The site posed a problem of mixed chemistry: nonpolar side chains lay among acidic and basic ones, spread over helices and loops, so a binder had to cover hydrophobic surface without stranding the charges around it. The target was a HAD hydrolase (family IA, variant 3) from Anaerococcus hydrogenalis, and the binder was a 69-residue minibinder with two helices. All structures and binding outcomes described here came from computation, and none was measured.

Target sequence, possibly one domain of the protein: MKLLFDCDGTILDSMHIWLEPIGKLLDAYNFKLTTEQKGQIEALTFIDTVRWLNKNVCPERSEEDIINYFSDTITDAYKNSLMPKVGAEKTLRKLKDEGYDMCICSSTDRVHLENALKRLDLFDLFDFIQTPDTIGYKKNQIEYWQDALDKYQIKAEEAVLFDDALYAIKTAKKLGIKIVGIKDFPHNKNEWEEIKKESDIILDNIKDLDMEKIKNL

Starting binder: QPRKRITPEDRRIAKQALRDYHAAYRRLEALDIALDADPGNERLRRAIAEVEAVMERANEIMREIYGYD

The predicted pose of the binder on its target:
């Protein structure tokens, strides 16, 4: 059994760091997101978010200028200030000590995850860190999850995903990966009922996991 | 209708919410350590739930101000 962990919103208490810089940019341009636009942005990678903002909000700012605006704030947060979810560090160390193999499966650029996990002394707990910028597939593509299974040389039913994002959960489930859905309110509140339906187990925090229940999936 | 502008008052409220979040985070760390030493303690579990609610509300306030309503 191999344990696949999402990072932001599952291990790292990081979802709130995006609120202020996006909000400040929108405010500077007097731009109000429609409900549809909120959904679009939430599904985008960083670079696609930058392109969306350039096209829809601030066409006079180059993508490079927008990248620089976000990169300083976001890089600083991962490098210097982001904390794990409370109890996550102890839980991950306990799983490692018990002999479980663990990896990171994330949509966040590898450099940010490395900076945060090394600072928090968690980096060495994981066999690998998988991100779209390193493997060329996104978490909404089957190939992303098949790549993780191939690295471990396992069948999907031997893998367990801990994730707070519905799109990732649905995609991994198509391969038969076991799902532990993680609450991250308010960020996944609107999707929570569907996350519960798609998950084999739900948790408020990974610190609450019970490996006896997970082994019996 | 135009986007609600982020006023100086909104920035103060968001900054206070962030401080409340970090204070609650520190309390939650201490409670989690205490619960590990006494896993059946219902008072600790209730205190944890209360502190987690403070953190959730602080995030809601920041989301309300910065436009992720």

In the starting model, the binder's N-terminal loop lay against target D27 and its neighbors. Helix 1 ran past target D13, V86, K90 and K207, while the end of helix 2 and the C-terminal loop gathered around target L19. Each step was made on the incumbent, the best design up to that point, and compared with it.

## Step 1: I6L/Y25W/E60R

I6L/Y25W/E60R was predicted to destabilize the complex. Binder I6, in the N-terminal loop, had rested on target G23 and D27, whereas E60 on helix 2 had no lasting partner. On helix 1, Y25 had packed against target M83 and V86 and hydrogen-bonded to the backbone of P84. The variant could not be placed reliably. Tryptophan is bulkier than tyrosine and lacks its hydroxyl, a plausible cause, but the three mutations were not separated. None was kept.

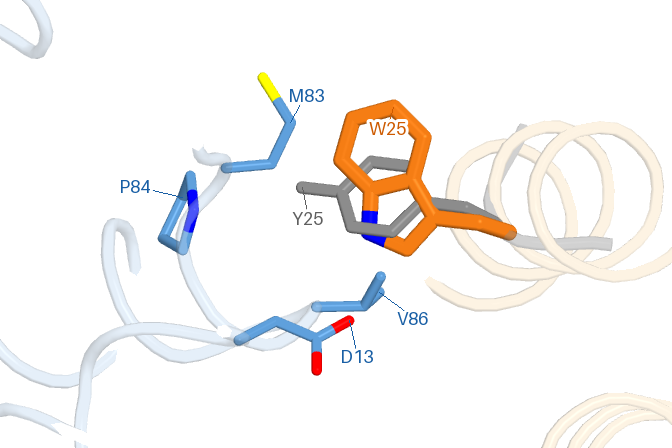
Y25W overlaid on the earlier pose near target D13, M83, P84 and V86, with the old side chain gray, the new one orange and target residues blue. Dashes in these pictures mark polar contacts in a single prediction; the text goes by what most predictions agree on, which may be fewer bonds.

## Step 2: E29N

E29N was computed to be unfavorable. The binder glutamate, on helix 1, had only grazed target V86, yet with asparagine no dependable binding mode emerged. The contacts did not explain this. Asparagine is a poorer helix former, so the cost may have arisen within the binder itself. The starting design remained the incumbent.

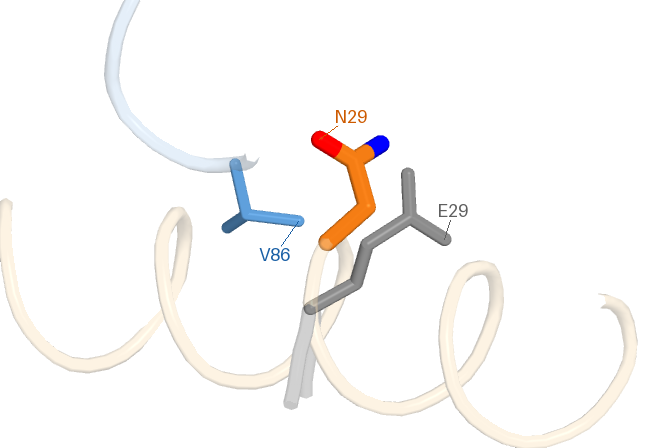
E29N beside target V86.

## Step 3: Y68L

The prediction for Y68L was a destabilized complex. Binder Y68, in the C-terminal loop, had lain against target L19 and I22, and the leucine variant had no well-defined placement. Leucine is chemically suited to such aliphatic partners, but in this background its shorter reach may have left too little contact to hold the binder. Y68 stayed.

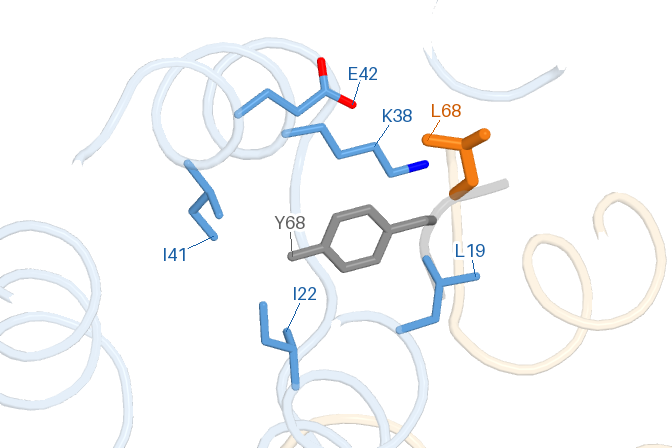
Y68L overlaid on the earlier pose, with target L19, I22, K38, I41 and E42.

## Step 4: D32V

D32V was computed to be strongly unfavorable. From helix 1, binder D32 had both packed against target V86 and formed a salt bridge with target K207. Valine could offer nonpolar contact but no charge to pair with the lysine, and the model no longer settled on a pose. The lost ion pair was a likely cause, perhaps compounded by valine's modest helix propensity. The aspartate was retained.

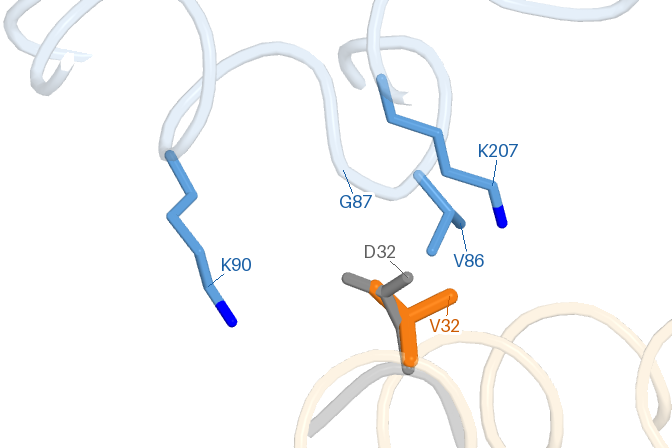
D32V superposed on the earlier pose among target V86, G87, K90 and K207.

## Step 5: D32Q/D36W/I48K

Together, D32Q/D36W/I48K were predicted to destabilize the complex greatly. Binder D32 and D36, a turn apart on helix 1, had paired with target K207 and K90, respectively. Binder I48 on helix 2 had made no consistent contact. The variant's position was uncertain, and it was dropped. As in step 4, removing negative charge opposite the lysines offered an explanation, although no single mutation could be blamed.

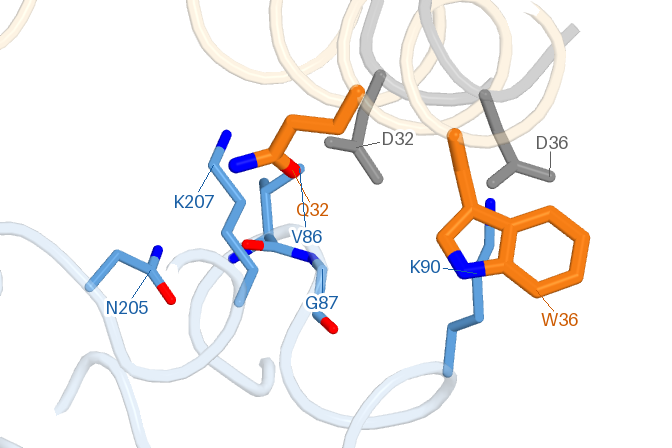
D32Q and D36W overlaid on the earlier pose, with target V86, K90, N205 and K207.

## Step 6: Y21N/E56Y/Y68W

Y21N/E56Y/Y68W came out as highly unfavorable in the calculation. Binder Y21 on helix 1 had hydrogen-bonded to target D13, Y68 had covered target L19 and I22, and E56 on helix 2 had lacked a regular partner. No trustworthy pose was available for reading new contacts. Asparagine may have been too short to reach the aspartate, or tryptophan too large for the loop's position. The incumbent was unchanged.

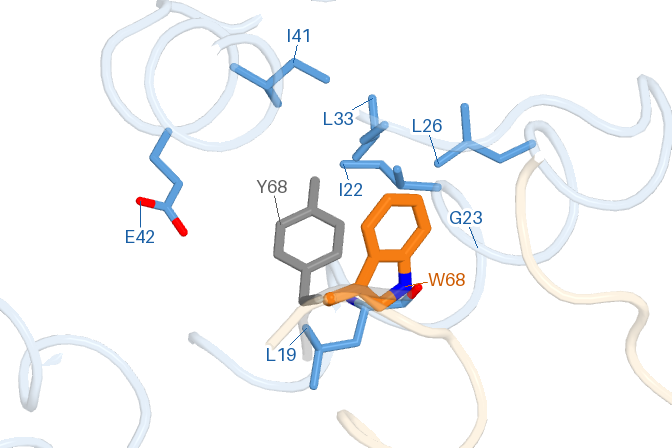
Y68W placed on the earlier pose near target L19, I22, L26, L33 and I41.

## Step 7: R3M

R3M was computed to be roughly neutral. In the N-terminal loop, binder R3 had lain along target L26, D27, N30, F31 and K32. With methionine the binder adopted a different pose, in which M3 touched target Y69. The similar outcome therefore compared two arrangements and did not show that methionine could do the arginine's job. R3 was kept.

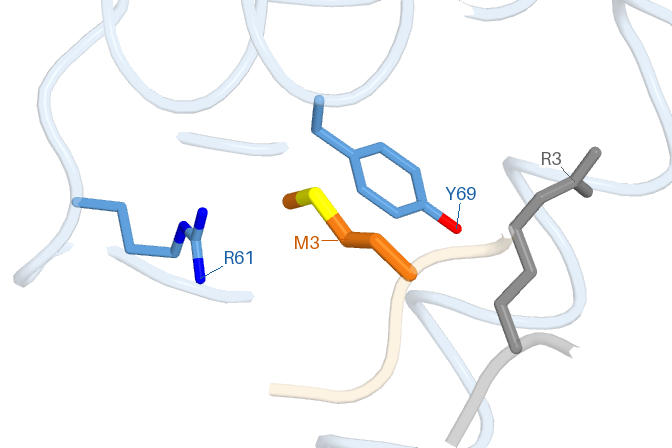
R3M with the old binder overlaid on the new pose, near target R61 and Y69.

## Step 8: M55K

M55K was predicted to stabilize the complex substantially. Binder M55 on helix 2 had made no persistent contact, whereas the lysine formed a salt bridge with target D13. Further along that helix, E56 and E60 gained salt bridges with target K189, and R63 gained a hydrogen bond to target H187. Binder R3 lost its contact with target L26. A long, positive side chain suited the aspartate, and the pairing appeared to seat helix 2 more firmly. This variant became the incumbent.

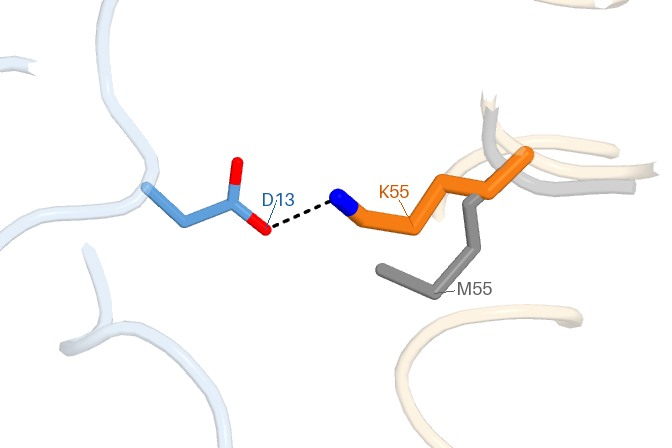
M55K next to target D13.

## Step 9: Y21A/N59V/Y66K

A large destabilization was predicted for Y21A/N59V/Y66K. In the incumbent, binder Y21 had packed against and hydrogen-bonded to target D13 and H16. On helix 2, N59 had touched target P186, and Y66 had covered target L19, E20 and G23. The variant found no reliable orientation and was discarded. Removing two aromatic rings probably cost considerable packing, though each mutation's share was unknown.

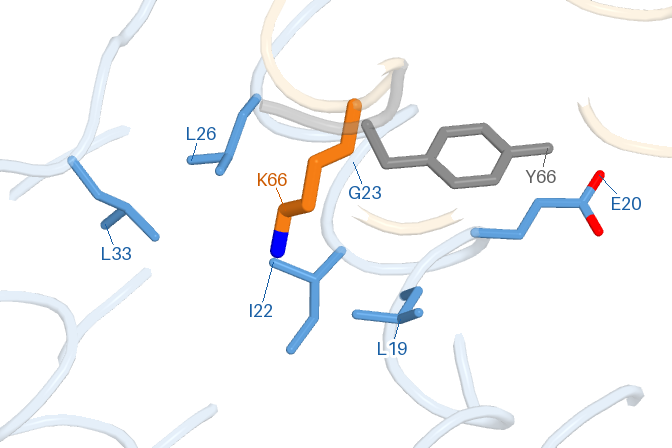
Y66K superposed on the earlier pose, with target L19, E20, I22 and G23.

## Step 10: K55Y

K55Y was computed to be very unfavorable. It removed the binder's charged partner for target D13, and the pose became indeterminate. Tyrosine can donate a hydrogen bond, but it is neutral and its ring is rigid. Since both methionine and tyrosine fared much worse than lysine, positive charge seemed to matter here more than bulk. K55 stayed.

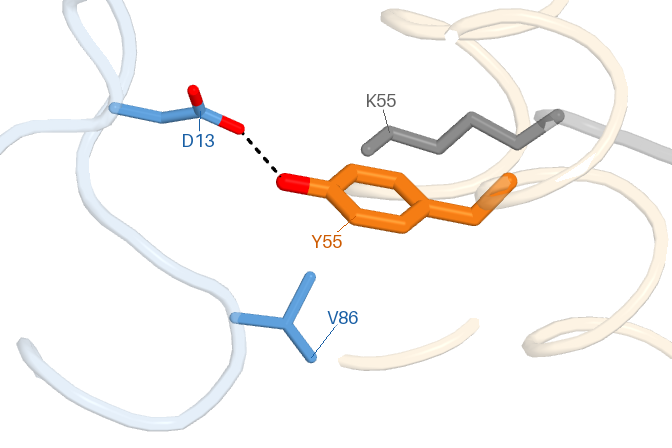
K55Y with target D13 and V86.

## Step 11: N59F

The calculation found N59F favorable. Binder N59 had reached only target P186, while phenylalanine kept that contact and extended to target M15, H16 and L19. The ring probably filled a largely nonpolar space between the target's helix and loop. Elsewhere, binder R3 regained target L26 and Y68 added target I41. The price was the salt bridge from binder E60 to target K189, along with the packing of D36 on target K90 and of R63 on target P186. N59F was carried forward with M55K.

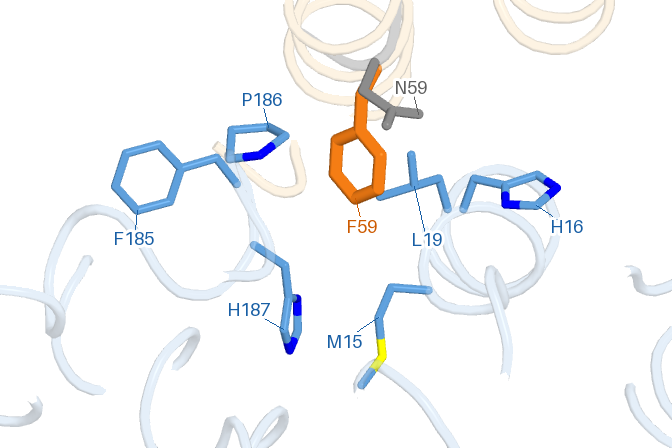
N59F among target M15, H16, L19, F185, P186 and H187.

## Step 12: I6L

I6L left the predicted stability essentially unchanged. Like isoleucine, binder L6 packed against target D27 and made a backbone hydrogen bond to it, an interaction that needs no particular side chain. It also touched target K24, while binder R3 lost a backbone hydrogen bond to target N30. The mutation was not adopted. Its neutrality hinted that the other mutations caused the loss in step 1, although the background differed.

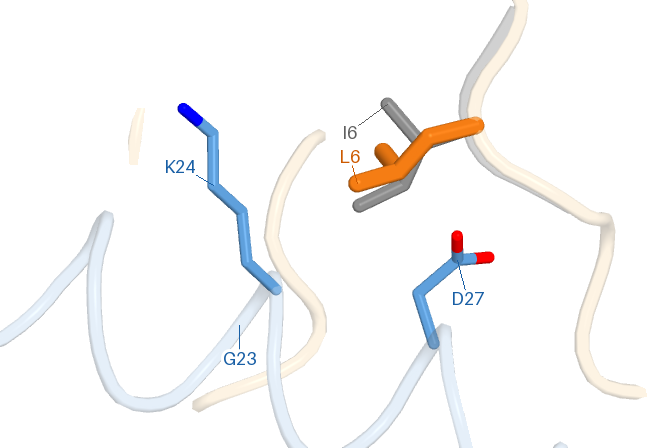
I6L beside target G23, K24 and D27.

## Step 13: D69A

D69A was computed to be neither favorable nor unfavorable. The binder's last residue only brushed target K38, whether as aspartate or alanine. The acid had formed no salt bridge, so there was presumably little to lose. The incumbent kept D69.

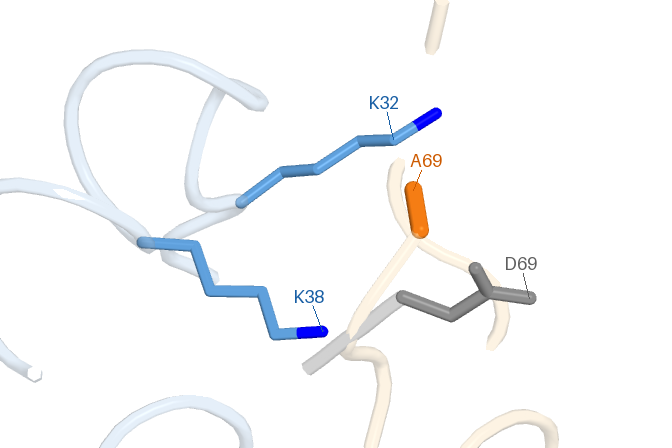
D69A near target K32 and K38.

## Step 14: D36I/E56D/R63K

D36I/E56D/R63K was predicted to destabilize the complex severely. Binder D36 had paired with target K90, and E56 had paired with target K189 while lying across target F185 and P186. Binder R63 on helix 2 had packed on target L19 and hydrogen-bonded to the backbone of P186. The variant could not be positioned with confidence. D36I removed a charge, while the other two mutations preserved charge but shortened reach, so any of them could have contributed. All were dropped.

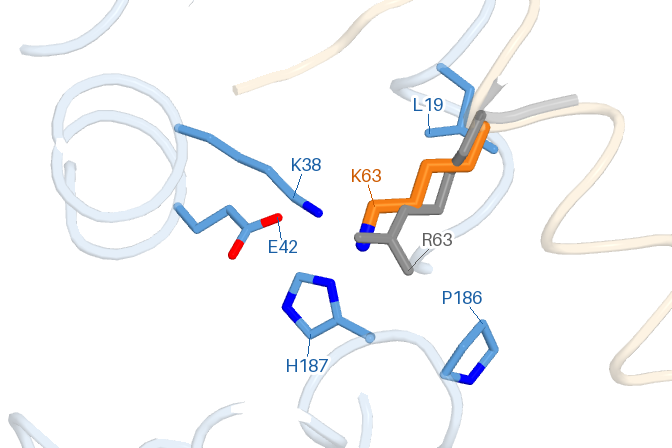
R63K overlaid on the earlier pose, with target L19, K38, E42, P186 and H187.

## Step 15: R11E/R63L/Y68L

R11E/R63L/Y68L was predicted to stabilize the complex. Binder R11 on helix 1 had no stable partner in the incumbent, and at the start it had sat near the like charge of target K24. Glutamate formed a salt bridge with that lysine. Binder L63 gave up the arginine's hydrogen bond but packed on target L19 and P186. Binder L68 held target L19 and I22 while losing L33 and I41.

Binder K15 also gained a salt bridge with target E20, though it came close to target K24, and R3 lost a backbone hydrogen bond to target N30. Better charge matching and nonpolar packing were both plausible contributors, but neither was isolated. Y68L had been unfavorable alone in step 3, so either its effect depended on context or its companions outweighed it. All three were kept.

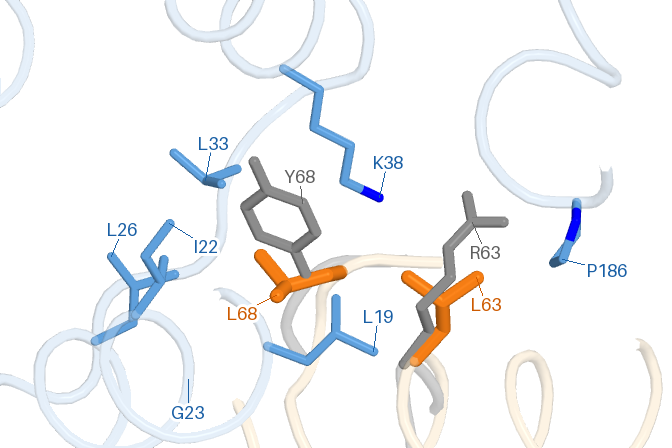
R63L and Y68L with target L19, I22, L26, L33 and P186.

## The best design

The final incumbent carried R11E/M55K/N59F/R63L/Y68L. It had a confidently modelled interface and was computed to be far more favorable than the start.

Final binder: QPRKRITPEDERIAKQALRDYHAAYRRLEALDIALDADPGNERLRRAIAEVEAVKERAFEIMLEIYGLD

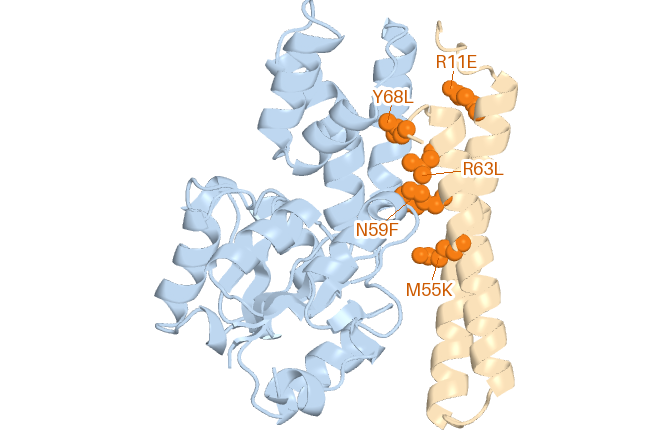
The whole final complex, with the target pale blue, the binder pale orange and side chains that differ from the start as orange spheres.

## What the target asked of a binder

The predictions favored a nonpolar center surrounded by matched charges. The clearest evidence supported lysine at binder position 55 against target D13, phenylalanine at 59 between target M15, H16, L19 and P186, and aspartate at 32 facing target K207. In the best design, binder M62, L63, Y66 and L68 completed the cover over target L19, while Y21 and Y25 combined ring packing with hydrogen bonds to target D13 and P84. Acids at binder positions 11, 36 and 60 met target K24, K90 and K189, although none was tested alone.

The predictions disfavored neutral replacements for binder K55 or D32, asparagine at 29, and combinations that replaced Y21, Y25, Y66 or D36. Leucine at 68 was part of a favorable design only alongside other mutations, and the substitutions tried at binder positions 3, 6 and 69 offered no predicted gain.